The target is an anti-anti-sigma factor from Streptomycetaceae.

Target sequence: MPTPNADRPLRITTLTTPTPARVLHLAGEADYTSHHQLRMALAAALHDRPPLLVLDLSDLEFCDSTFLAELFRARSKAPGVPLVLATPGPQVRRLLDITGADQILTVTDSVPAAIEHHVMHIPEQHKHSTGDQLEP

Starting antibody Fv: VH: QVKLVESGGGVVQPGRSLRLSCEASGFAFDFFQMHWVRQAPGKGLEWVAVISEGTGKKYYADSVKGRFTISRDNSKNTVFMQMDSLRAEDTAVYYCHRGPLVPELSPAYWGQGTLVTVSS VL: DIQMTQSPSTLSASVGDRVTITCRASQSVDDYLAWYQQKAGKAPKLLIYKASSLQSGVPSRFSGSGSETDFTLTISSLQPDDVATYYCQQNDYYPLTFGQGTKVEIK

Predicted starting complex, target first:
Amino acid sequence: MPTPNADRPLRITTLTTPTPARVLHLAGEADYTSHHQLRMALAAALHDRPPLLVLDLSDLEFCDSTFLAELFRARSKAPGVPLVLATPGPQVRRLLDITGADQILTVTDSVPAAIEHHVMHIPEQHKHSTGDQLEP
Amino acid sequence: QVKLVESGGGVVQPGRSLRLSCEASGFAFDFFQMHWVRQAPGKGLEWVAVISEGTGKKYYADSVKGRFTISRDNSKNTVFMQMDSLRAEDTAVYYCHRGPLVPELSPAYWGQGTLVTVSS
Amino acid sequence: DIQMTQSPSTLSASVGDRVTITCRASQSVDDYLAWYQQKAGKAPKLLIYKASSLQSGVPSRFSGSGSETDFTLTISSLQPDDVATYYCQQNDYYPLTFGQGTKVEIK
Repeated sequence: MPTPNADRPLRITTLTTPTPARVLHLAGEADYTSHHQLRMALAAALHDRPPLLVLDLSDLEFCDSTFLAELFRARSKAPGVPLVLATPGPQVRRLLDITGADQILTVTDSVPAAIEHHVMHIPEQHKHSTGDQLEP
Repeated sequence: QVKLVESGGGVVQPGRSLRLSCEASGFAFDFFQMHWVRQAPGKGLEWVAVISEGTGKKYYADSVKGRFTISRDNSKNTVFMQMDSLRAEDTAVYYCHRGPLVPELSPAYWGQGTLVTVSS
Repeated sequence: DIQMTQSPSTLSASVGDRVTITCRASQSVDDYLAWYQQKAGKAPKLLIYKASSLQSGVPSRFSGSGSETDFTLTISSLQPDDVATYYCQQNDYYPLTFGQGTKVEIK
């Protein structure tokens, strides 16, 4: 996995993990010039309705309002699949805080924490599956 | 309250220049793309340009490409449009526009507009 | 560039009538379609976003439908306050483009 490059456009990579969760690693900058790339990646990741989609934001250096719009769009298009944001950097955390998006989207400090959060918030009749859980 | 106030419009001859400004307040300006949209007298709306905060990327309608330059100063919450080589067909009300972020979080806003008239 | 074609250009109807305005995109814009209302001498006002979502504060007689290339704005019971020009706009691809507008009048 190459390190993020500040001059590079958004890069999205599907990570192989031992869990049933789908994990996308996002690096670089997410803005209007890359929102179709993000939309296509989210649609592909959600196509078979995984039990959880995690966005690893550890190398995402910048995002603007179109990043949030694509996240909310994806959440709306796949309403049975929880979407969790893991490890946002300082700029991304500030956007989530300023907009209030962290009141709607689940944010965790790591990908493992995102998986643990999903397990703890399974409804009684579906303890090993995920509903539309967006609160931490 | 969200407020967008355009200024810098006026009457100029073809071939001359004008600089439009839009002062923004009441929102986290740094995190929004800012647009210019114009409307010629008696005509419909035409999108002109956008500037992204992030990469600073700029996009223009073909009708103004090479003549207009959008810019922003985030320390003054202001977006600008430098309009060079003005033509009669550039005559319009120019609106500063912030599109919706996610309407659940933030609605779209428009300024009142500033009139640019290009005539000999 | 994505061409947005509105129909009709002008519409005259009576108070209480159901009014339908259509908008067709020259290629798919998914659901990234907005409807704006503009009254004479004023800036546009957002009515509908994401093709079918009603903006806060907009009367419930307004609704939007469609996706991909074919979109509709409906006013279920036309009121005098609805006299305006209506524009669709795609916001999926640069350059952003508007339909040419539909002027709605009361008979």

Every structure and outcome here was computed, and none was measured experimentally.

The first step paired F32Y and Q33E in the heavy chain (HC; the light chain is LC, and each is numbered sequentially) and was predicted to be neutral. Neither Phe nor Tyr at HC position 32 steadily touched the target. HC Gln33 had grazed target Tyr32, Ser65 and Thr66, whereas Glu hydrogen-bonded to Thr66 but sat near the like-charged Asp64, effects that may have cancelled. The starting design remained the template, the best design so far.

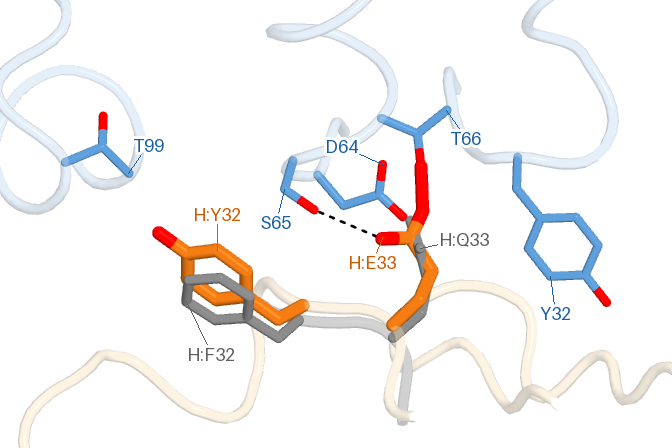
HC Q33E and F32Y near target Tyr32, Asp64, Ser65 and Thr66, with old side chains gray, new ones orange and target residues blue. Here and below, any dashes link polar atoms that lie close in one sampled model; the description keeps to bonds found in a majority of the models.

With HC Q33F and E53Q, the modelled interaction got weaker. HC Glu53 had rested against target Phe62, while HC Gln33 made only glancing contacts. The variant could not be placed reliably, so contacts could not single out either swap.

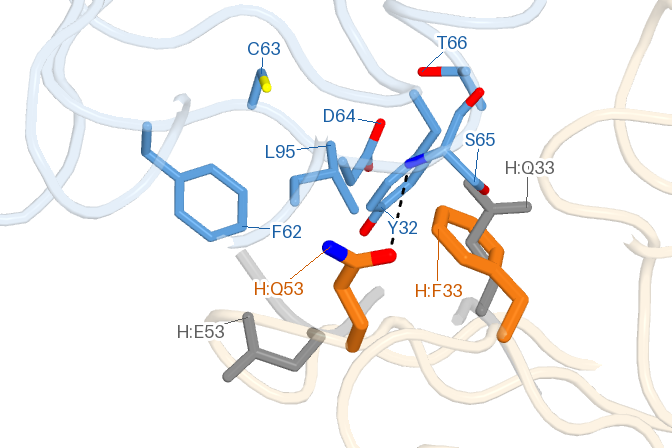
HC Q33F and E53Q with target Tyr32, Phe62, Asp64 and Thr66.

HC V102P, in CDR-H3, made no appreciable difference in silico. Valine had packed against target Ala69 and Phe72, and proline covered these and Leu68. This helical patch seemed to accept either compact nonpolar residue, and the template stayed unchanged.

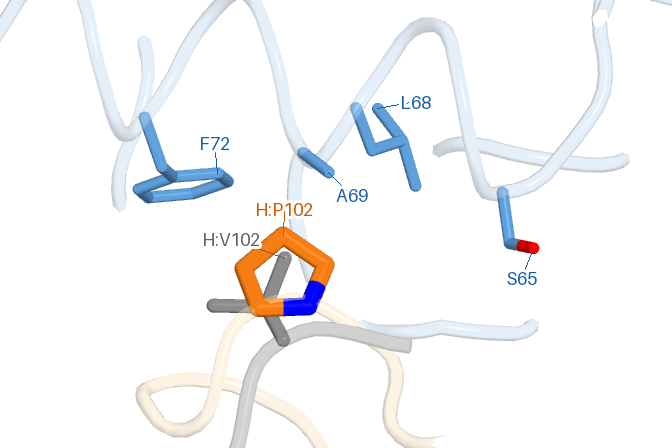
HC V102P beside target Leu68, Ala69 and Phe72.

LC D92I, in CDR-L3, was predicted to be strongly deleterious. The aspartate had formed a salt bridge with target Arg39, packed against and hydrogen-bonded to His36, and made backbone hydrogen bonds with His35 and His36. Isoleucine's side chain offers neither charge nor hydrogen bonding, which may explain why no dependable complex emerged.

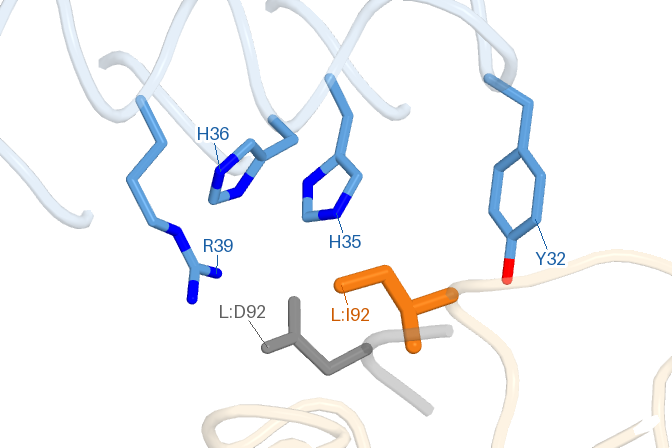
LC D92I with target His35, His36 and Arg39.

Combining HC L105W with LC Y93S gave what was expected to be a much weaker binder. HC Leu105 had nestled against target Phe72, Thr99 and Ala101, and LC Tyr93 against target His36. Tryptophan may have been too bulky or serine too small, but the variant's placement was too uncertain to tell.

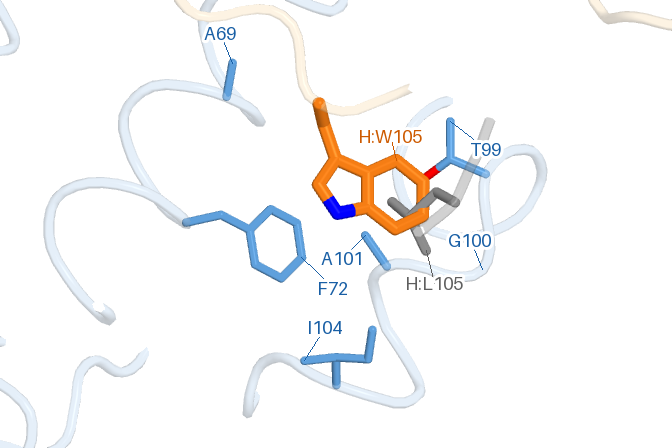
HC L105W, laid onto the earlier design's pose, near target Phe72, Thr99 and Ala101.

The HC A28Y variant underperformed badly in silico. This CDR-H1 alanine had touched Ile98 on a target helix. A large ring may not have fitted there, although there was no trustworthy structure to confirm it.

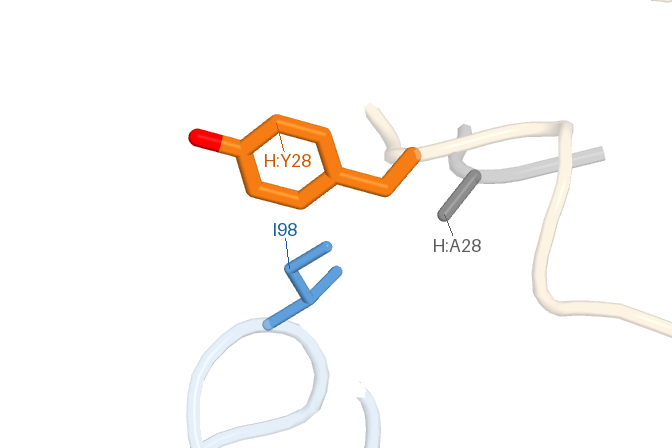
HC A28Y beside target Ile98.

LC D92M made the modelled interaction far weaker and left the binding mode unresolved. Methionine is flexible and unbranched, yet it fared like isoleucine. That suggested the problem was less one of shape than of losing aspartate's polar contacts with target His36 and Arg39.

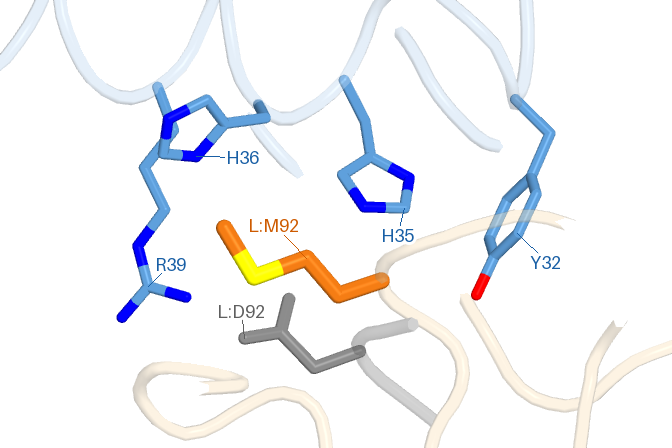
LC D92M with target His35, His36 and Arg39.

The next step joined HC S52D to HC L101I and was predicted to be highly deleterious. HC Ser52 had lain just within reach of target Asp31 and Asp64, and HC Leu101 had leaned on target Ser65. Repulsion between aspartates was plausible, but with no settled pose and a second swap present, the cause stayed open.

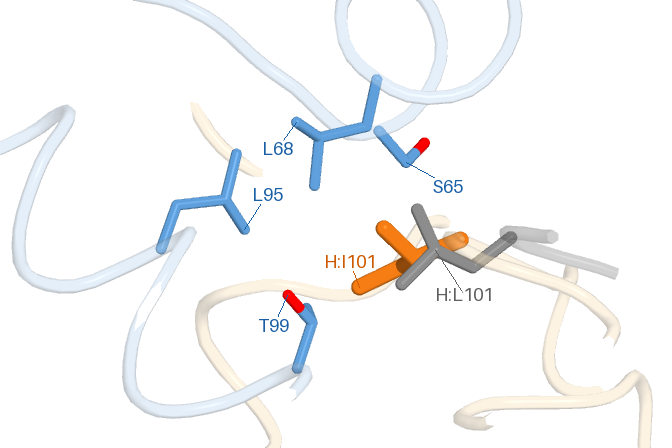
HC L101I among target Ser65, Leu68, Leu95 and Thr99.

HC S52R, in CDR-H2, outperformed the template by a wide margin in silico. Where serine had only brushed the surface, arginine formed a salt bridge with target Asp64 and hydrogen bonds with Ser65 and Thr66. A long, positive side chain apparently suited this acidic patch. Nearby, HC Glu53 left target Phe62 to hydrogen-bond with the Ser65 backbone, close to the like-charged Asp64, and HC Lys57 let go of target Thr33. This variant became the template.

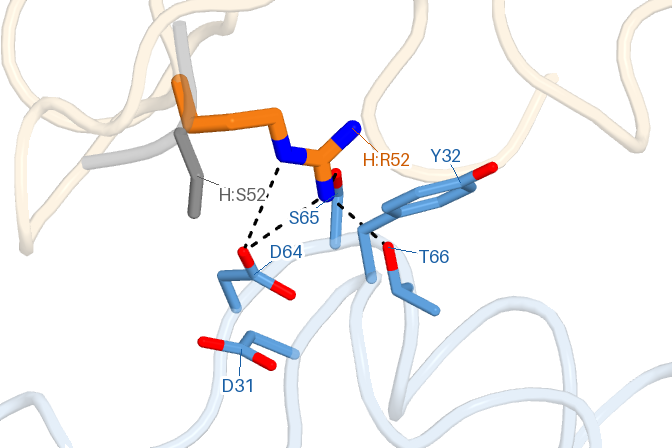
HC S52R with target Asp31, Asp64, Ser65 and Thr66.

Adding HC G54F and V102P produced a design expected to be a stronger binder. HC Gly54 had scarcely reached target Phe62, whereas phenylalanine packed against Phe62, Asp64 and Leu95. Proline kept the contacts that valine made in this template, with target Leu68, Ala69 and Phe72, while LC Asp92 lost a hydrogen bond to target His35. Since V102P alone had been neutral earlier, the new aromatic packing was the likelier cause, though G54F was never tested alone. Both swaps were carried forward.

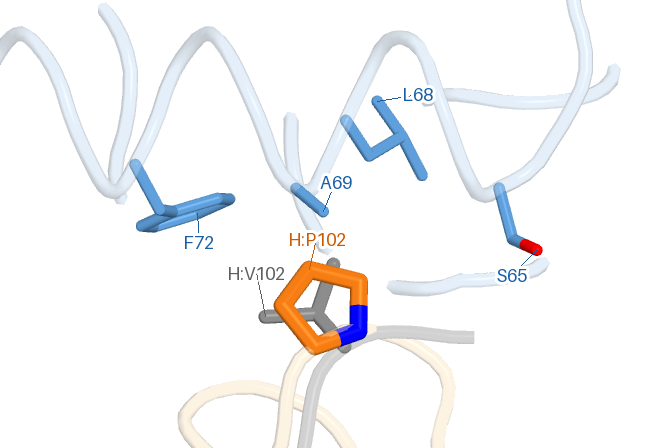
HC V102P with target Ser65, Leu68, Ala69 and Phe72.

After HC S106T, the modelled interaction got weaker, and the swap was dropped. Neither residue had a steady contact with the target. HC Leu101 gained packing against target Ser65, which did not explain the decline.

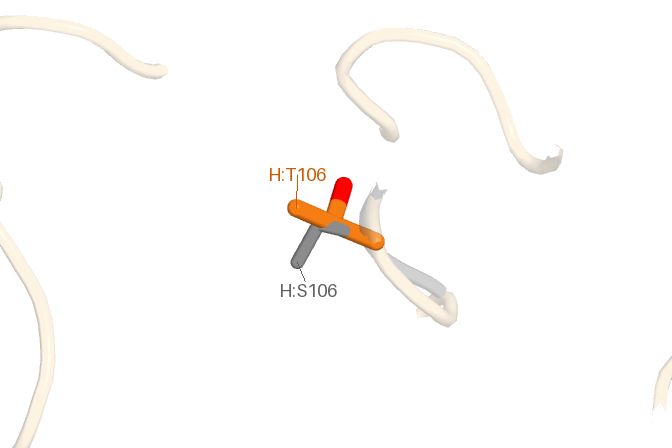
HC S106T, with no target residue close enough to draw.

HC A108G was predicted to be beneficial and entered the template. Neither alanine nor glycine engaged the target, and HC Phe31 lost its packing against target Arg94, so contacts did not account for the gain. Glycine's backbone freedom may have helped CDR-H3 settle.

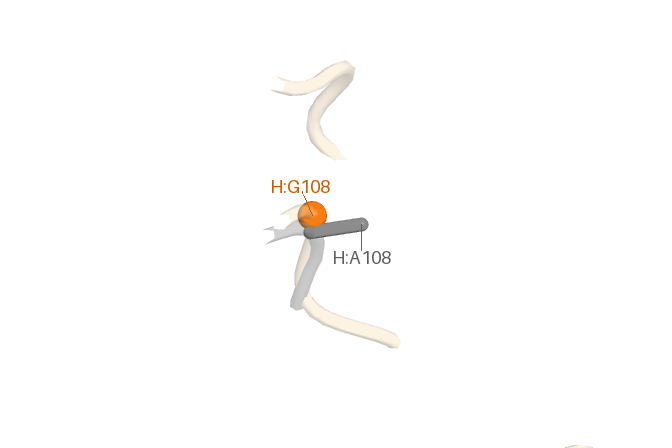
HC A108G, with no target residue near enough to show.

With HC Y59L, the design underperformed the template severely in silico. Leucine still touched target Tyr32, as tyrosine had, but the pose shifted and HC Val50 met that residue too. HC Arg52 lost target Asp64, Ser65 and Thr66, instead pairing with Glu29 and lying against Asp31. The tyrosine ring may therefore have helped hold the binder in register.

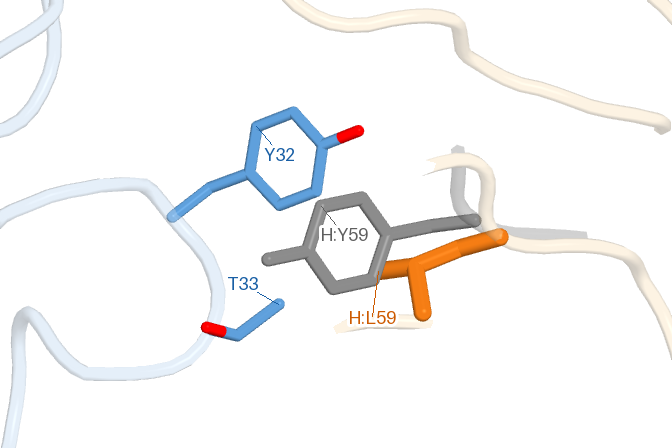
HC Y59L near target Tyr32 and Thr33, with the old binder laid onto the new pose.

HC P102M together with LC D31G was expected to give a much weaker binder. Methionine kept target Leu68 and Phe72 but traded Ala69 for Thr99 and Ala101. Glycine gave up the salt bridges from LC Asp31 to target Arg73 and Lys77. LC Asp30 switched from target Arg39 to Lys77, and LC Tyr32 also left Arg39. Disrupted charge pairing could explain the result, but neither swap was isolated, and neither was kept.

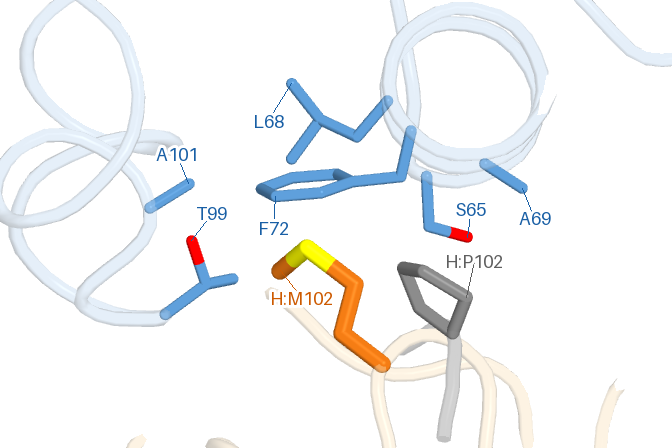
HC P102M among target Leu68, Ala69, Phe72, Thr99 and Ala101.

The best design overall carried HC S52R, G54F, V102P and A108G. It was expected to be a far stronger binder than the start, and its interface was modelled with confidence.

Final sequence: VH: QVKLVESGGGVVQPGRSLRLSCEASGFAFDFFQMHWVRQAPGKGLEWVAVIREFTGKKYYADSVKGRFTISRDNSKNTVFMQMDSLRAEDTAVYYCHRGPLPPELSPGYWGQGTLVTVSS VL: DIQMTQSPSTLSASVGDRVTITCRASQSVDDYLAWYQQKAGKAPKLLIYKASSLQSGVPSRFSGSGSETDFTLTISSLQPDDVATYYCQQNDYYPLTFGQGTKVEIK

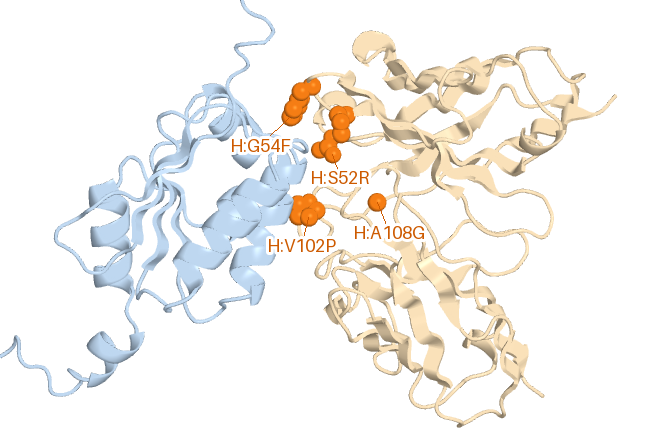
The whole final complex, with the target pale blue, the binder pale orange and the side chains that differ from the start as orange spheres.

Against this target, the predictions favored matching charges on both sides of the interface. Target Asp64, with neighboring Ser65 and Thr66, suited arginine at HC 52. The basic helical surface suited aspartates: LC Asp92 facing target His36 and Arg39, and probably LC Asp31 facing target Arg73 and Lys77.

For packing, the models favored tyrosine at HC 59 against target Tyr32 and, most likely, an aromatic ring at HC 54 against target Phe62 and Leu95. The patch around target Phe72 accepted compact valine or proline at HC 102, alongside HC Leu105. Away from direct contact, glycine was preferred at HC 108 and serine at HC 106.

The predictions argued against hydrophobic replacements at LC 92, a bulky ring at HC 28 and leucine at HC 59. Aspartate at HC 52, tryptophan at HC 105 and glycine at LC 31 also looked risky, though each was seen only alongside another swap.